The target is bacterial small ribosomal subunit protein uS15.

Target sequence: MTKKAEELKMHEKDTGSSEVQIALLTGKIETLSAHIKQFKKDKHSSVGLLRAVNRRKKLLEYLKKNKFDSYKNVLTQLNLRK

Starting binder sequence: DDEDEEEEEVLRAMISELAFSPSAEGMIGSLRSILSMFSDDESAYVILEGLREAARDAKDDEEIAEVIEELIEKVEEAESPAEAWEAIVEFLSQ

A model of the two together, with the target as the first chain:
Amino acid sequence: MTKKAEELKMHEKDTGSSEVQIALLTGKIETLSAHIKQFKKDKHSSVGLLRAVNRRKKLLEYLKKNKFDSYKNVLTQLNLRK
Amino acid sequence: DDEDEEEEEVLRAMISELAFSPSAEGMIGSLRSILSMFSDDESAYVILEGLREAARDAKDDEEIAEVIEELIEKVEEAESPAEAWEAIVEFLSQ
């Protein structure tokens, strides 16, 4: 029963898994961007940054089309963390 | 050079995400941060491509679209990459 209750909570929080990934990617993008600004020739950071930006964009497009309320919340959260 | 193409793709992708800004102020802050990573006036053309993509994605957000389109107009008025770059920098200093 305890595992089943946790699965239900995880299922309900799965509606926010894209939002969590966007938040994590945003932190990664901020870190990589700051690094590239300081060390402009670091090609490893550029590849990681490109991958993170593209993934975040796809998740944002998904939220905008399928979960618009969540999309607006994510935008507000990202703006507040700037 | 292949390494330059990766940097250009990063720049274009980050600029195109400006369409997903929550406000004009947030968009300008993001743009300023992006530009601090690049100092090449030839980047202005890549920025213009990204802005055009962002404008299409922001059509349903009047505040964001208006700012993007204003910047596009200023960049398109430029007659050289150096002038385009300066137009972007001047836009951000307001």

All structures and binding effects here are model predictions, and experiments might show something different.

## Trial 1: Glu7→Arg

The binder substitution Glu7→Arg is predicted to stabilize the complex greatly. In the binder's first helix, Glu7 only grazes target Lys40. Arginine lies against that lysine and forms a hydrogen bond to the backbone of target Ile36, while binder Glu6 gains contact with target Lys43. Arginine's reach and hydrogen-bond donors probably outweigh the cost of placing two positive charges close together. This variant becomes the working design.

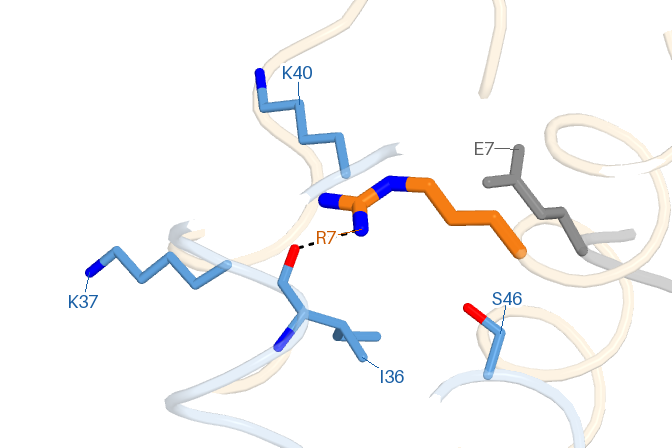
Glu7→Arg near target Ile36, Lys37 and Lys40, with the old side chain in gray, the new one in orange and target residues in blue. Here and below, any dashes link polar atoms that lie close in one sampled model; only those that persist from model to model count as bonds in the text.

## Trial 2: Glu6→Asp, Met14→Pro, Glu53→Met

Together, Glu6→Asp, Met14→Pro and Glu53→Met score far below the working design. No reliable binding arrangement emerges, so only the old contacts offer clues. Glu6 rests on target Lys43 and Val47, Met14 on target Val53, and Glu53 forms a salt bridge with target Lys57. Proline may disrupt the first helix, and methionine cannot keep the salt bridge, but their effects cannot be separated.

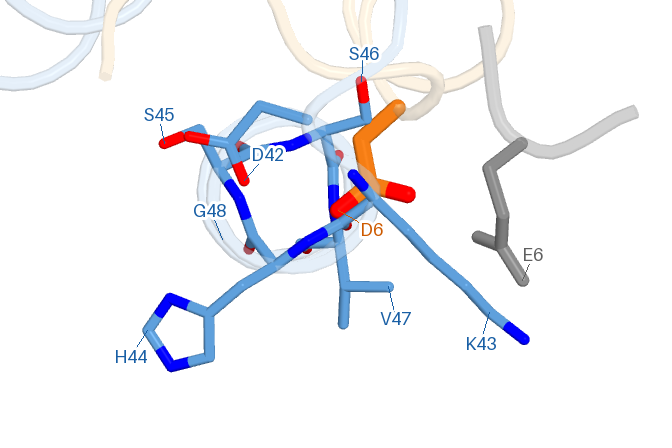
Glu6→Asp near target Lys43, Ser46 and Val47, with the variant laid onto the earlier pose.

## Trial 3: Phe20→Leu, Gly26→Leu, Asp57→Met

The combination of Phe20→Leu, Gly26→Leu and Asp57→Met comes out far behind in the prediction. The variant's placement is too uncertain to assign contacts. In the working design, the loop residue Phe20 lies against target Lys57, Leu60, Glu61, Lys64 and Tyr71. Gly26 just reaches target Asn79, and Asp57 pairs with target Lys57. Losing the ring, adding bulk or removing the charge could each contribute.

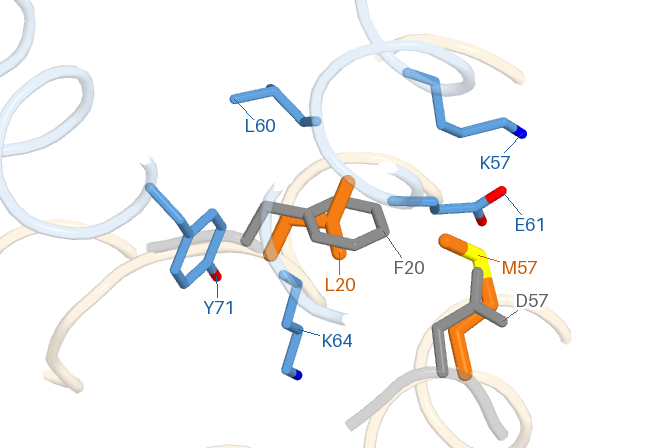
Phe20→Leu and Asp57→Met near target Lys57, Leu60, Glu61, Lys64 and Tyr71.

## Trial 4: Val10→Ile, Glu17→Tyr, Phe20→Leu

With Val10→Ile, Glu17→Tyr and Phe20→Leu, the binder is far inferior by the score. Again it has no dependable position on the target. Val10 normally sits against target Leu49 and Leu50. Glu17 lies along target Val53 and Lys57, hydrogen-bonds to the latter's backbone and forms a salt bridge with target Arg56. Tyrosine cannot supply that charge, although changes to the packing at positions 10 and 20 may matter too.

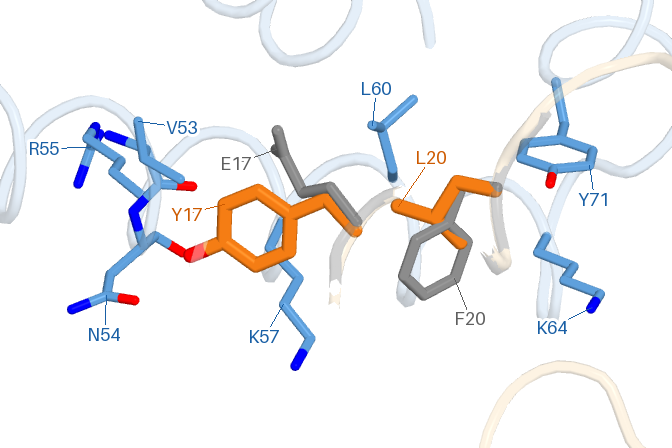
Phe20→Leu and Glu17→Tyr near target Val53, Lys57, Leu60 and Tyr71, with the variant laid onto the earlier pose.

## Trial 5: Asp4→Thr, Phe20→Val

Asp4→Thr with Phe20→Val is predicted to destabilize the complex severely. The model cannot place this binder with confidence. Threonine lacks the charge that pairs Asp4 with target Lys41, and valine is probably too short to cover the surface under Phe20. Either loss could be responsible.

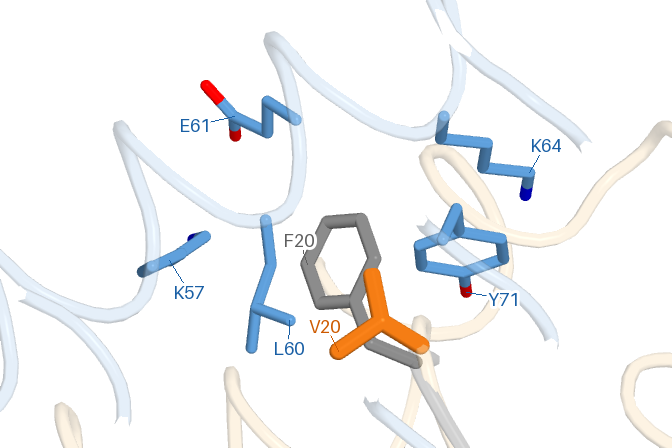
Phe20→Val near target Lys57, Leu60 and Tyr71, with the variant laid onto the earlier pose.

## Trial 6: Glu17→Gln

Glu17→Gln alone scores below the working design. Glutamine still lies against target Val53 and Lys57, but the salt bridge to target Arg56 disappears and the hydrogen bond moves from the backbone of Lys57 to that of Val53. Binder Ser16 also loses its hydrogen bond to target Lys57, and Phe20 its contact with target Lys64. Because the two side chains are similar in size, the result suggests that the negative charge matters.

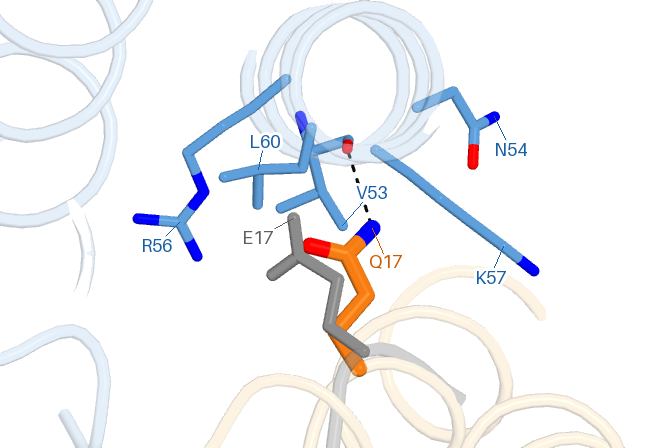
Glu17→Gln near target Val53, Arg56 and Lys57.

## Trial 7: Ala13→Val, Glu17→Asp, Ala19→Gln

A variant carrying Ala13→Val, Glu17→Asp and Ala19→Gln falls far behind in the prediction. Val13 makes firmer contact with target Val53 than alanine does, while Gln19 remains marginal. Asp17 keeps the salt bridge to target Arg56 but loses glutamate's packing and hydrogen bond. The contacts of binder Phe20 with target Lys64 and binder Asp57 with target Lys57 also go. Position 17 may need length as well as charge, though the accompanying substitutions leave this uncertain.

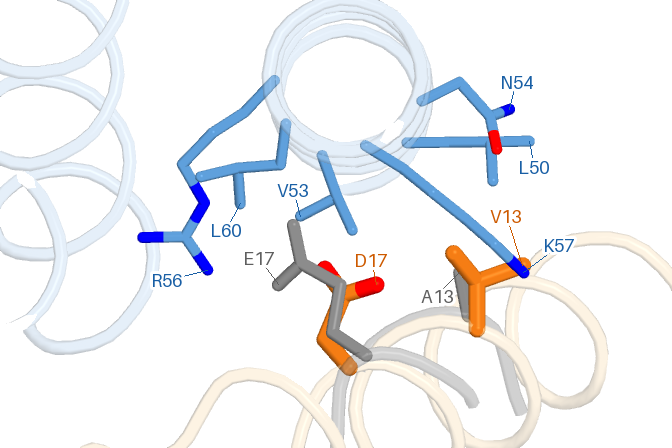
Glu17→Asp and Ala13→Val near target Val53, Arg56 and Lys57.

## Trial 8: Glu6→Leu, Met37→Ile, Ser93→Asn

Glu6→Leu, Met37→Ile and Ser93→Asn together score above the working design. Leu6 keeps the contacts with target Lys43 and Val47 and adds target Ser46, plausibly because a nonpolar side chain suits valine and the hydrocarbon stem of lysine. Ile37, in the second helix, meets target Ser33 and Ile36 as methionine does, and binder Phe38 now also rests on Ile36. Position 93 makes no lasting contact with either residue. No single substitution can be credited, and all three are carried forward.

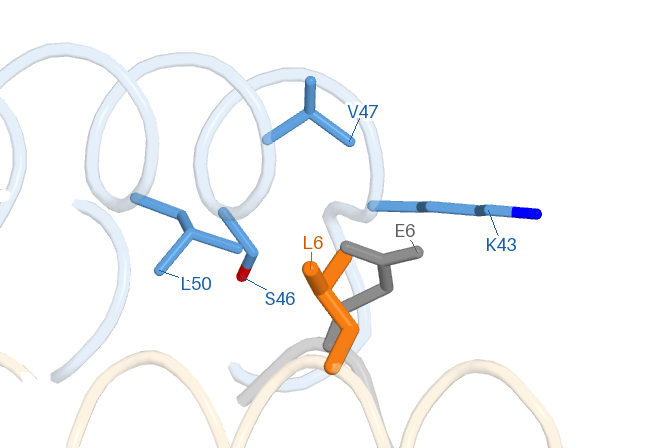
Glu6→Leu near target Lys43, Ser46, Val47 and Leu50.

## Trial 9: Pro22→Leu, Ser33→Arg

The pair Pro22→Leu and Ser33→Arg comes out ahead in the prediction. In the loop after the binder's first helix, Pro22 touches target Leu75 and Asn79. Leu22 spreads across target Tyr71, Lys72, Leu75 and Lys82, and its backbone hydrogen-bonds with that of target Arg81. Leucine offers a longer nonpolar side chain and a backbone NH that proline lacks, which may explain the gain even though Glu17 loses contact with target Val53. Binder position 33 has no steady contact before or after, but an indirect effect remains possible. Both substitutions enter the working design.

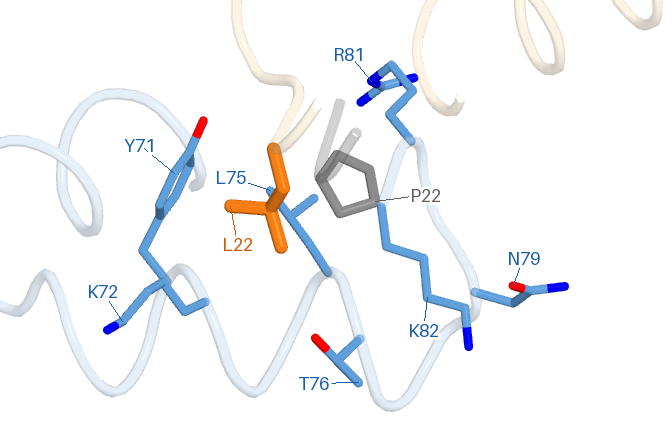
Pro22→Leu near target Tyr71, Lys72, Leu75, Arg81 and Lys82.

## Trial 10: Asp4→Pro, Ser21→Gly, Phe38→Arg

Combining Asp4→Pro, Ser21→Gly and Phe38→Arg is predicted to destabilize the complex greatly. These positions lose their respective contacts with target Lys41, Arg81 and Ile36, and the binder shifts. Binder Arg33 reaches target Lys37, but Arg7 loses its hydrogen bond, Leu6 leaves target Lys43, and Glu17 no longer lies against target Lys57. The penalty probably reflects these widespread losses.

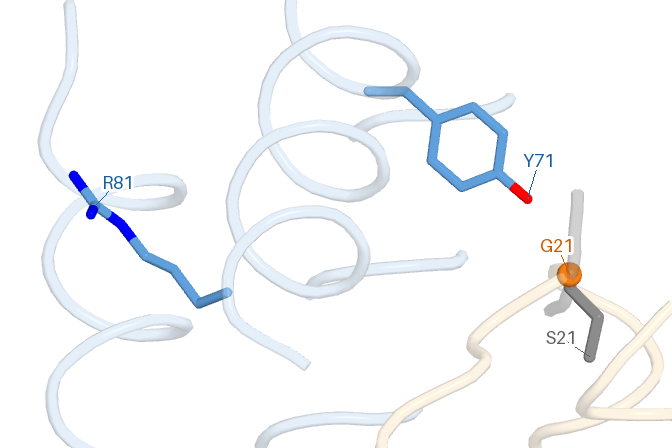
Ser21→Gly near target Tyr71 and Arg81.

## Trial 11: Glu3→Asp

Glu3→Asp scores about level with the working design. Near the start of the first helix, Glu3 touches target Lys41, whereas aspartate forms salt bridges with both Lys41 and Lys43. Such pairs may be worth little at an exposed edge, where water competes for the charges. Glu3 is retained.

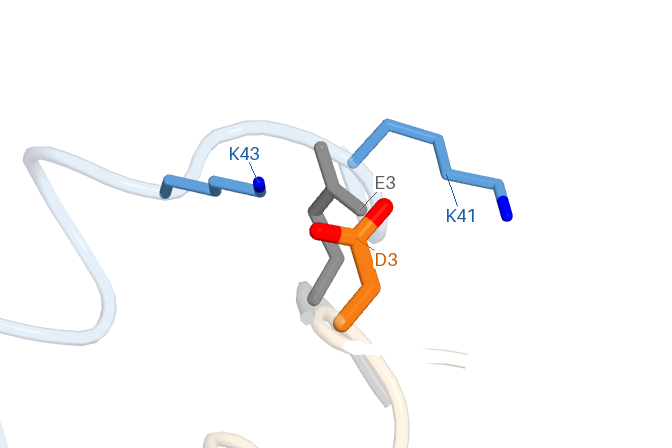
Glu3→Asp near target Lys41 and Lys43.

## Trial 12: Glu17→Asp, Gly26→Ala, Phe38→Tyr

The variant with Glu17→Asp, Gly26→Ala and Phe38→Tyr is inferior by the score. In the working design, Glu17 now pairs with target Arg56 and Arg81 and contacts target Lys57 and Leu60. Aspartate keeps only the Arg56 bridge. Tyr38 merely brushes target Ile36, and Ala26 remains peripheral. Binder Leu22 and Asp57 find new contacts, but Leu22 leaves target Lys72, and Arg7's hydrogen bond and Glu53's salt bridge are lost. As in trial 7, aspartate looks too short, although it is not tested alone.

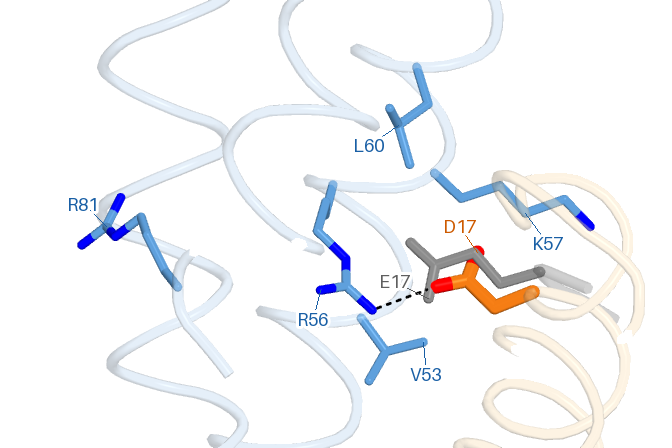
Glu17→Asp near target Arg56, Lys57, Leu60 and Arg81.

## Trial 13: Leu6→Glu, Arg7→Glu, Ile37→Met

Leu6→Glu, Arg7→Glu and Ile37→Met, which restore the starting residues, put the binder far behind in the prediction. Both glutamates make only glancing contact, Arg7's hydrogen bond is gone, and neither Met37 nor Phe38 rests on target Ile36. The result agrees with trials 1 and 8, suggesting that close fit counts for more here than negative charge near the target's lysines.

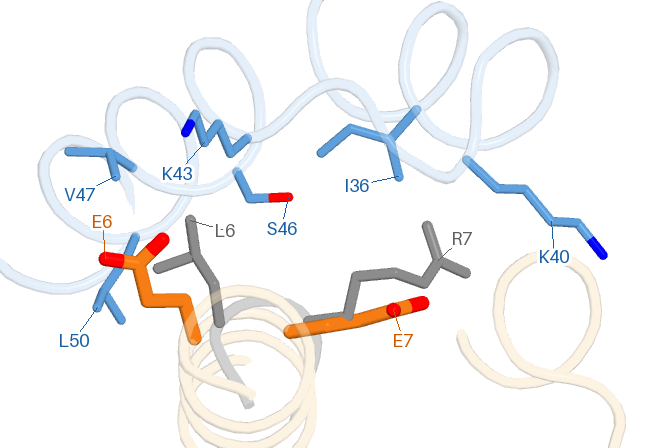
Leu6→Glu and Arg7→Glu near target Ile36, Lys40, Lys43 and Val47.

## Trial 14: Glu3→Asp, Ser36→Asp

Glu3→Asp with Ser36→Asp leaves the predicted stability essentially unchanged. Asp3 trades contact with target Lys41 for a salt bridge to target Lys43. Asp36 forms a salt bridge with target Lys37, which serine hardly reaches. Extra charge pairs at the margin again bring no evident benefit, and neither substitution is kept.

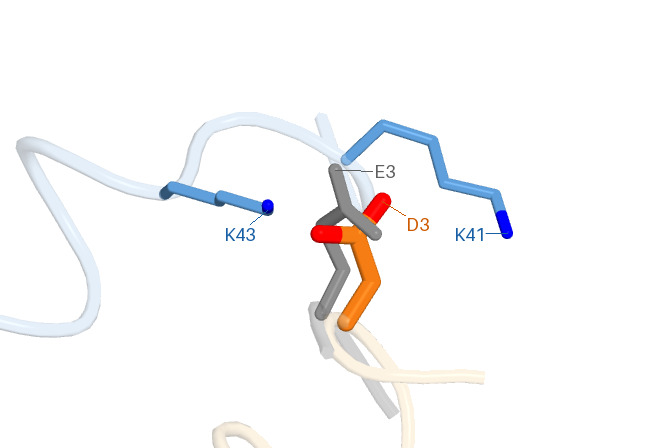
Glu3→Asp near target Lys41 and Lys43.

## Trial 15: Leu6→Gly, Phe20→His, Ile37→His

Introducing Leu6→Gly, Phe20→His and Ile37→His gives a variant that scores far below the working design. No credible bound arrangement is found. Glycine removes the side chain lying on target Val47 and can loosen a helix, while the histidines put polar rings where nonpolar groups meet target Leu60, Tyr71 and Ile36. The combined loss of hydrophobic packing is a likely cause.

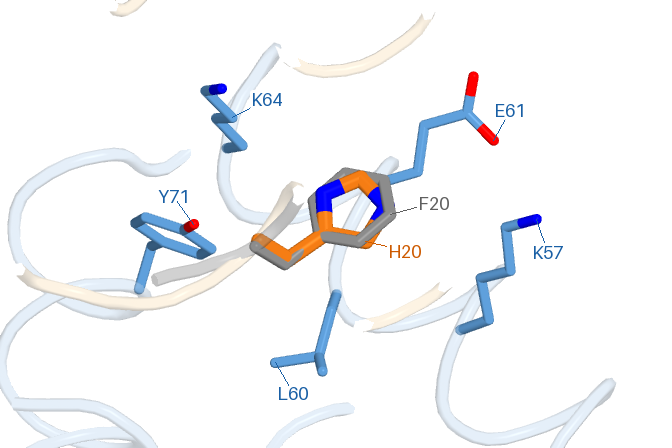
Phe20→His near target Lys57, Leu60 and Tyr71, with the variant laid onto the earlier pose.

## Trial 16: Phe20→Leu

On its own, Phe20→Leu is predicted to destabilize the complex. Leucine keeps the contacts with target Lys57, Leu60, Glu61 and Tyr71 but misses Lys64. Its backbone hydrogen bond goes to target Tyr71 in place of Arg81, and binder Ser36 gains one to target Lys37. The broad phenyl ring appears to fill this site better. The milder penalty suggests that other substitutions contribute in trials 3 and 4, although those use an earlier working design.

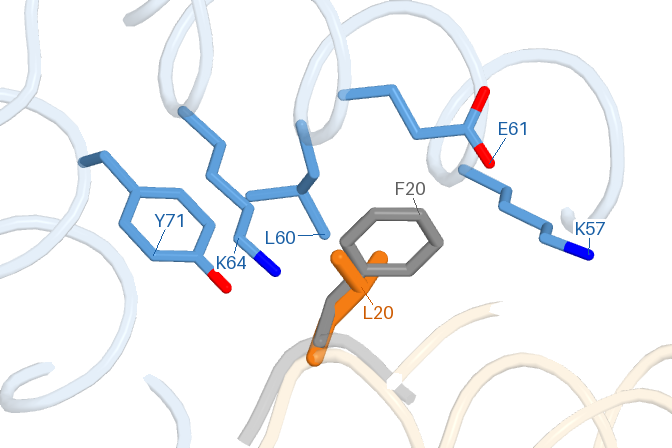
Phe20→Leu near target Lys57, Leu60, Glu61, Lys64 and Tyr71.

## Trial 17: Glu69→Arg

Glu69→Arg comes out roughly even in the prediction. Neither side chain at this position in the binder's fourth helix makes lasting contact with the target, which probably explains why reversing the charge matters so little. The working design keeps Glu69.

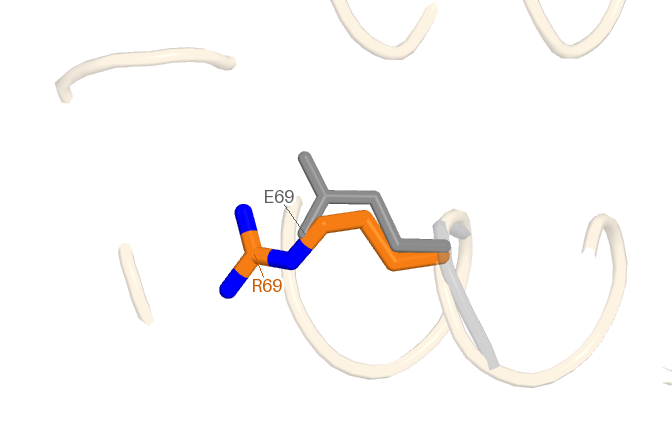
Glu69→Arg, with no target residue close enough to be drawn.

## Trial 18: Glu8→Arg, Ser23→Asp, Met27→Phe

By the score, Glu8→Arg, Ser23→Asp and Met27→Phe together are far inferior. None of the new residues holds a steady contact. Ser23's hydrogen bond to the backbone of target Lys82 is lost, plausibly because aspartate's side chain cannot donate one, as is Met27's faint contact with target Arg81. The binder shifts, bringing Met14 to target Ser33 and Lys37 and Glu17 to target Ile29. Arg7 loses target Ile36 and Lys40, and Val10 loses target Leu49. The contacts do not reveal which substitution drives the move.

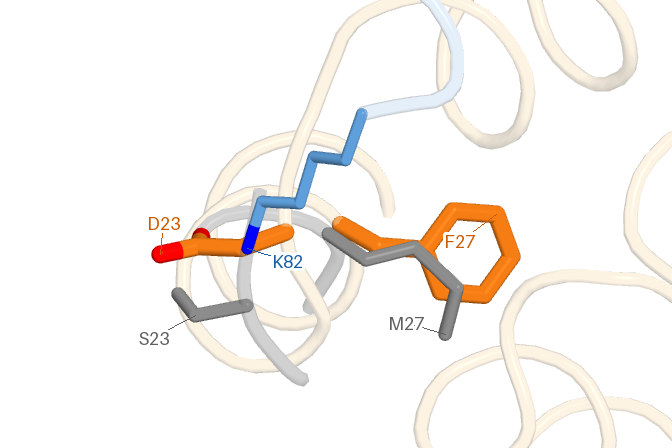
Ser23→Asp and Met27→Phe near target Lys82, with the old binder laid onto the new pose.

## The final design

The best design overall is that of trial 9, which carries Glu6→Leu, Glu7→Arg, Pro22→Leu, Ser33→Arg, Met37→Ile and Ser93→Asn. It scores far above the starting binder, and its interface is predicted with confidence.

Final binder sequence: DDEDELREEVLRAMISELAFSLSAEGMIGSLRRILSIFSDDESAYVILEGLREAARDAKDDEEIAEVIEELIEKVEEAESPAEAWEAIVEFLNQ

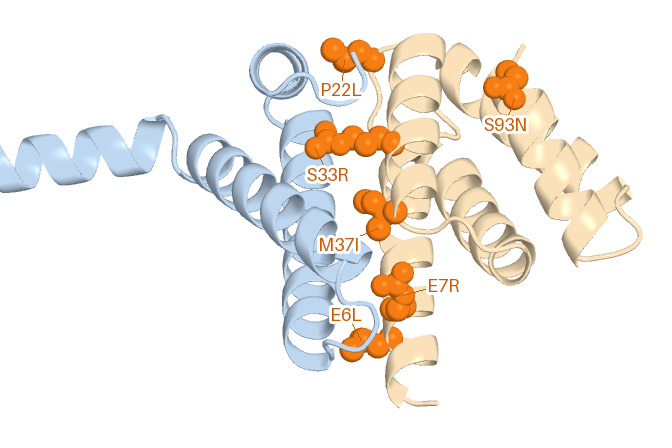
The whole final complex, with the target in pale blue, the binder in pale orange and the side chains that differ from the start as orange spheres.

## What the predictions favor

The binder's first helix and the following loop carry most of the interface. The clearest preferences, each tested alone, are for arginine at position 7 to reach the backbone of target Ile36, glutamate at 17 to pair with target Arg56, and phenylalanine at 20 to cover the surface around target Leu60 and Tyr71.

Combined substitutions and modelled contacts also favor nonpolar side chains along the target's helices: binder Leu6 on target Val47, Val10 and Met14 on target Leu49, Leu22 on target Leu75, and Ile37 and Phe38 on target Ile36. Binder Ser16, Glu53 and Asp57 provide polar partners for target Lys57, while Ser21 and Ser23 engage target Arg81 and Lys82.

The predictions argue against neutralizing or shortening Glu17, shrinking Phe20, or making the hydrophobic contacts polar. With less certainty, they also disfavor proline or glycine in the first helix. Although the target is rich in lysine and arginine, extra salt bridges at the edge bring no predicted gain, and close packing and backbone hydrogen bonds appear to be the better route.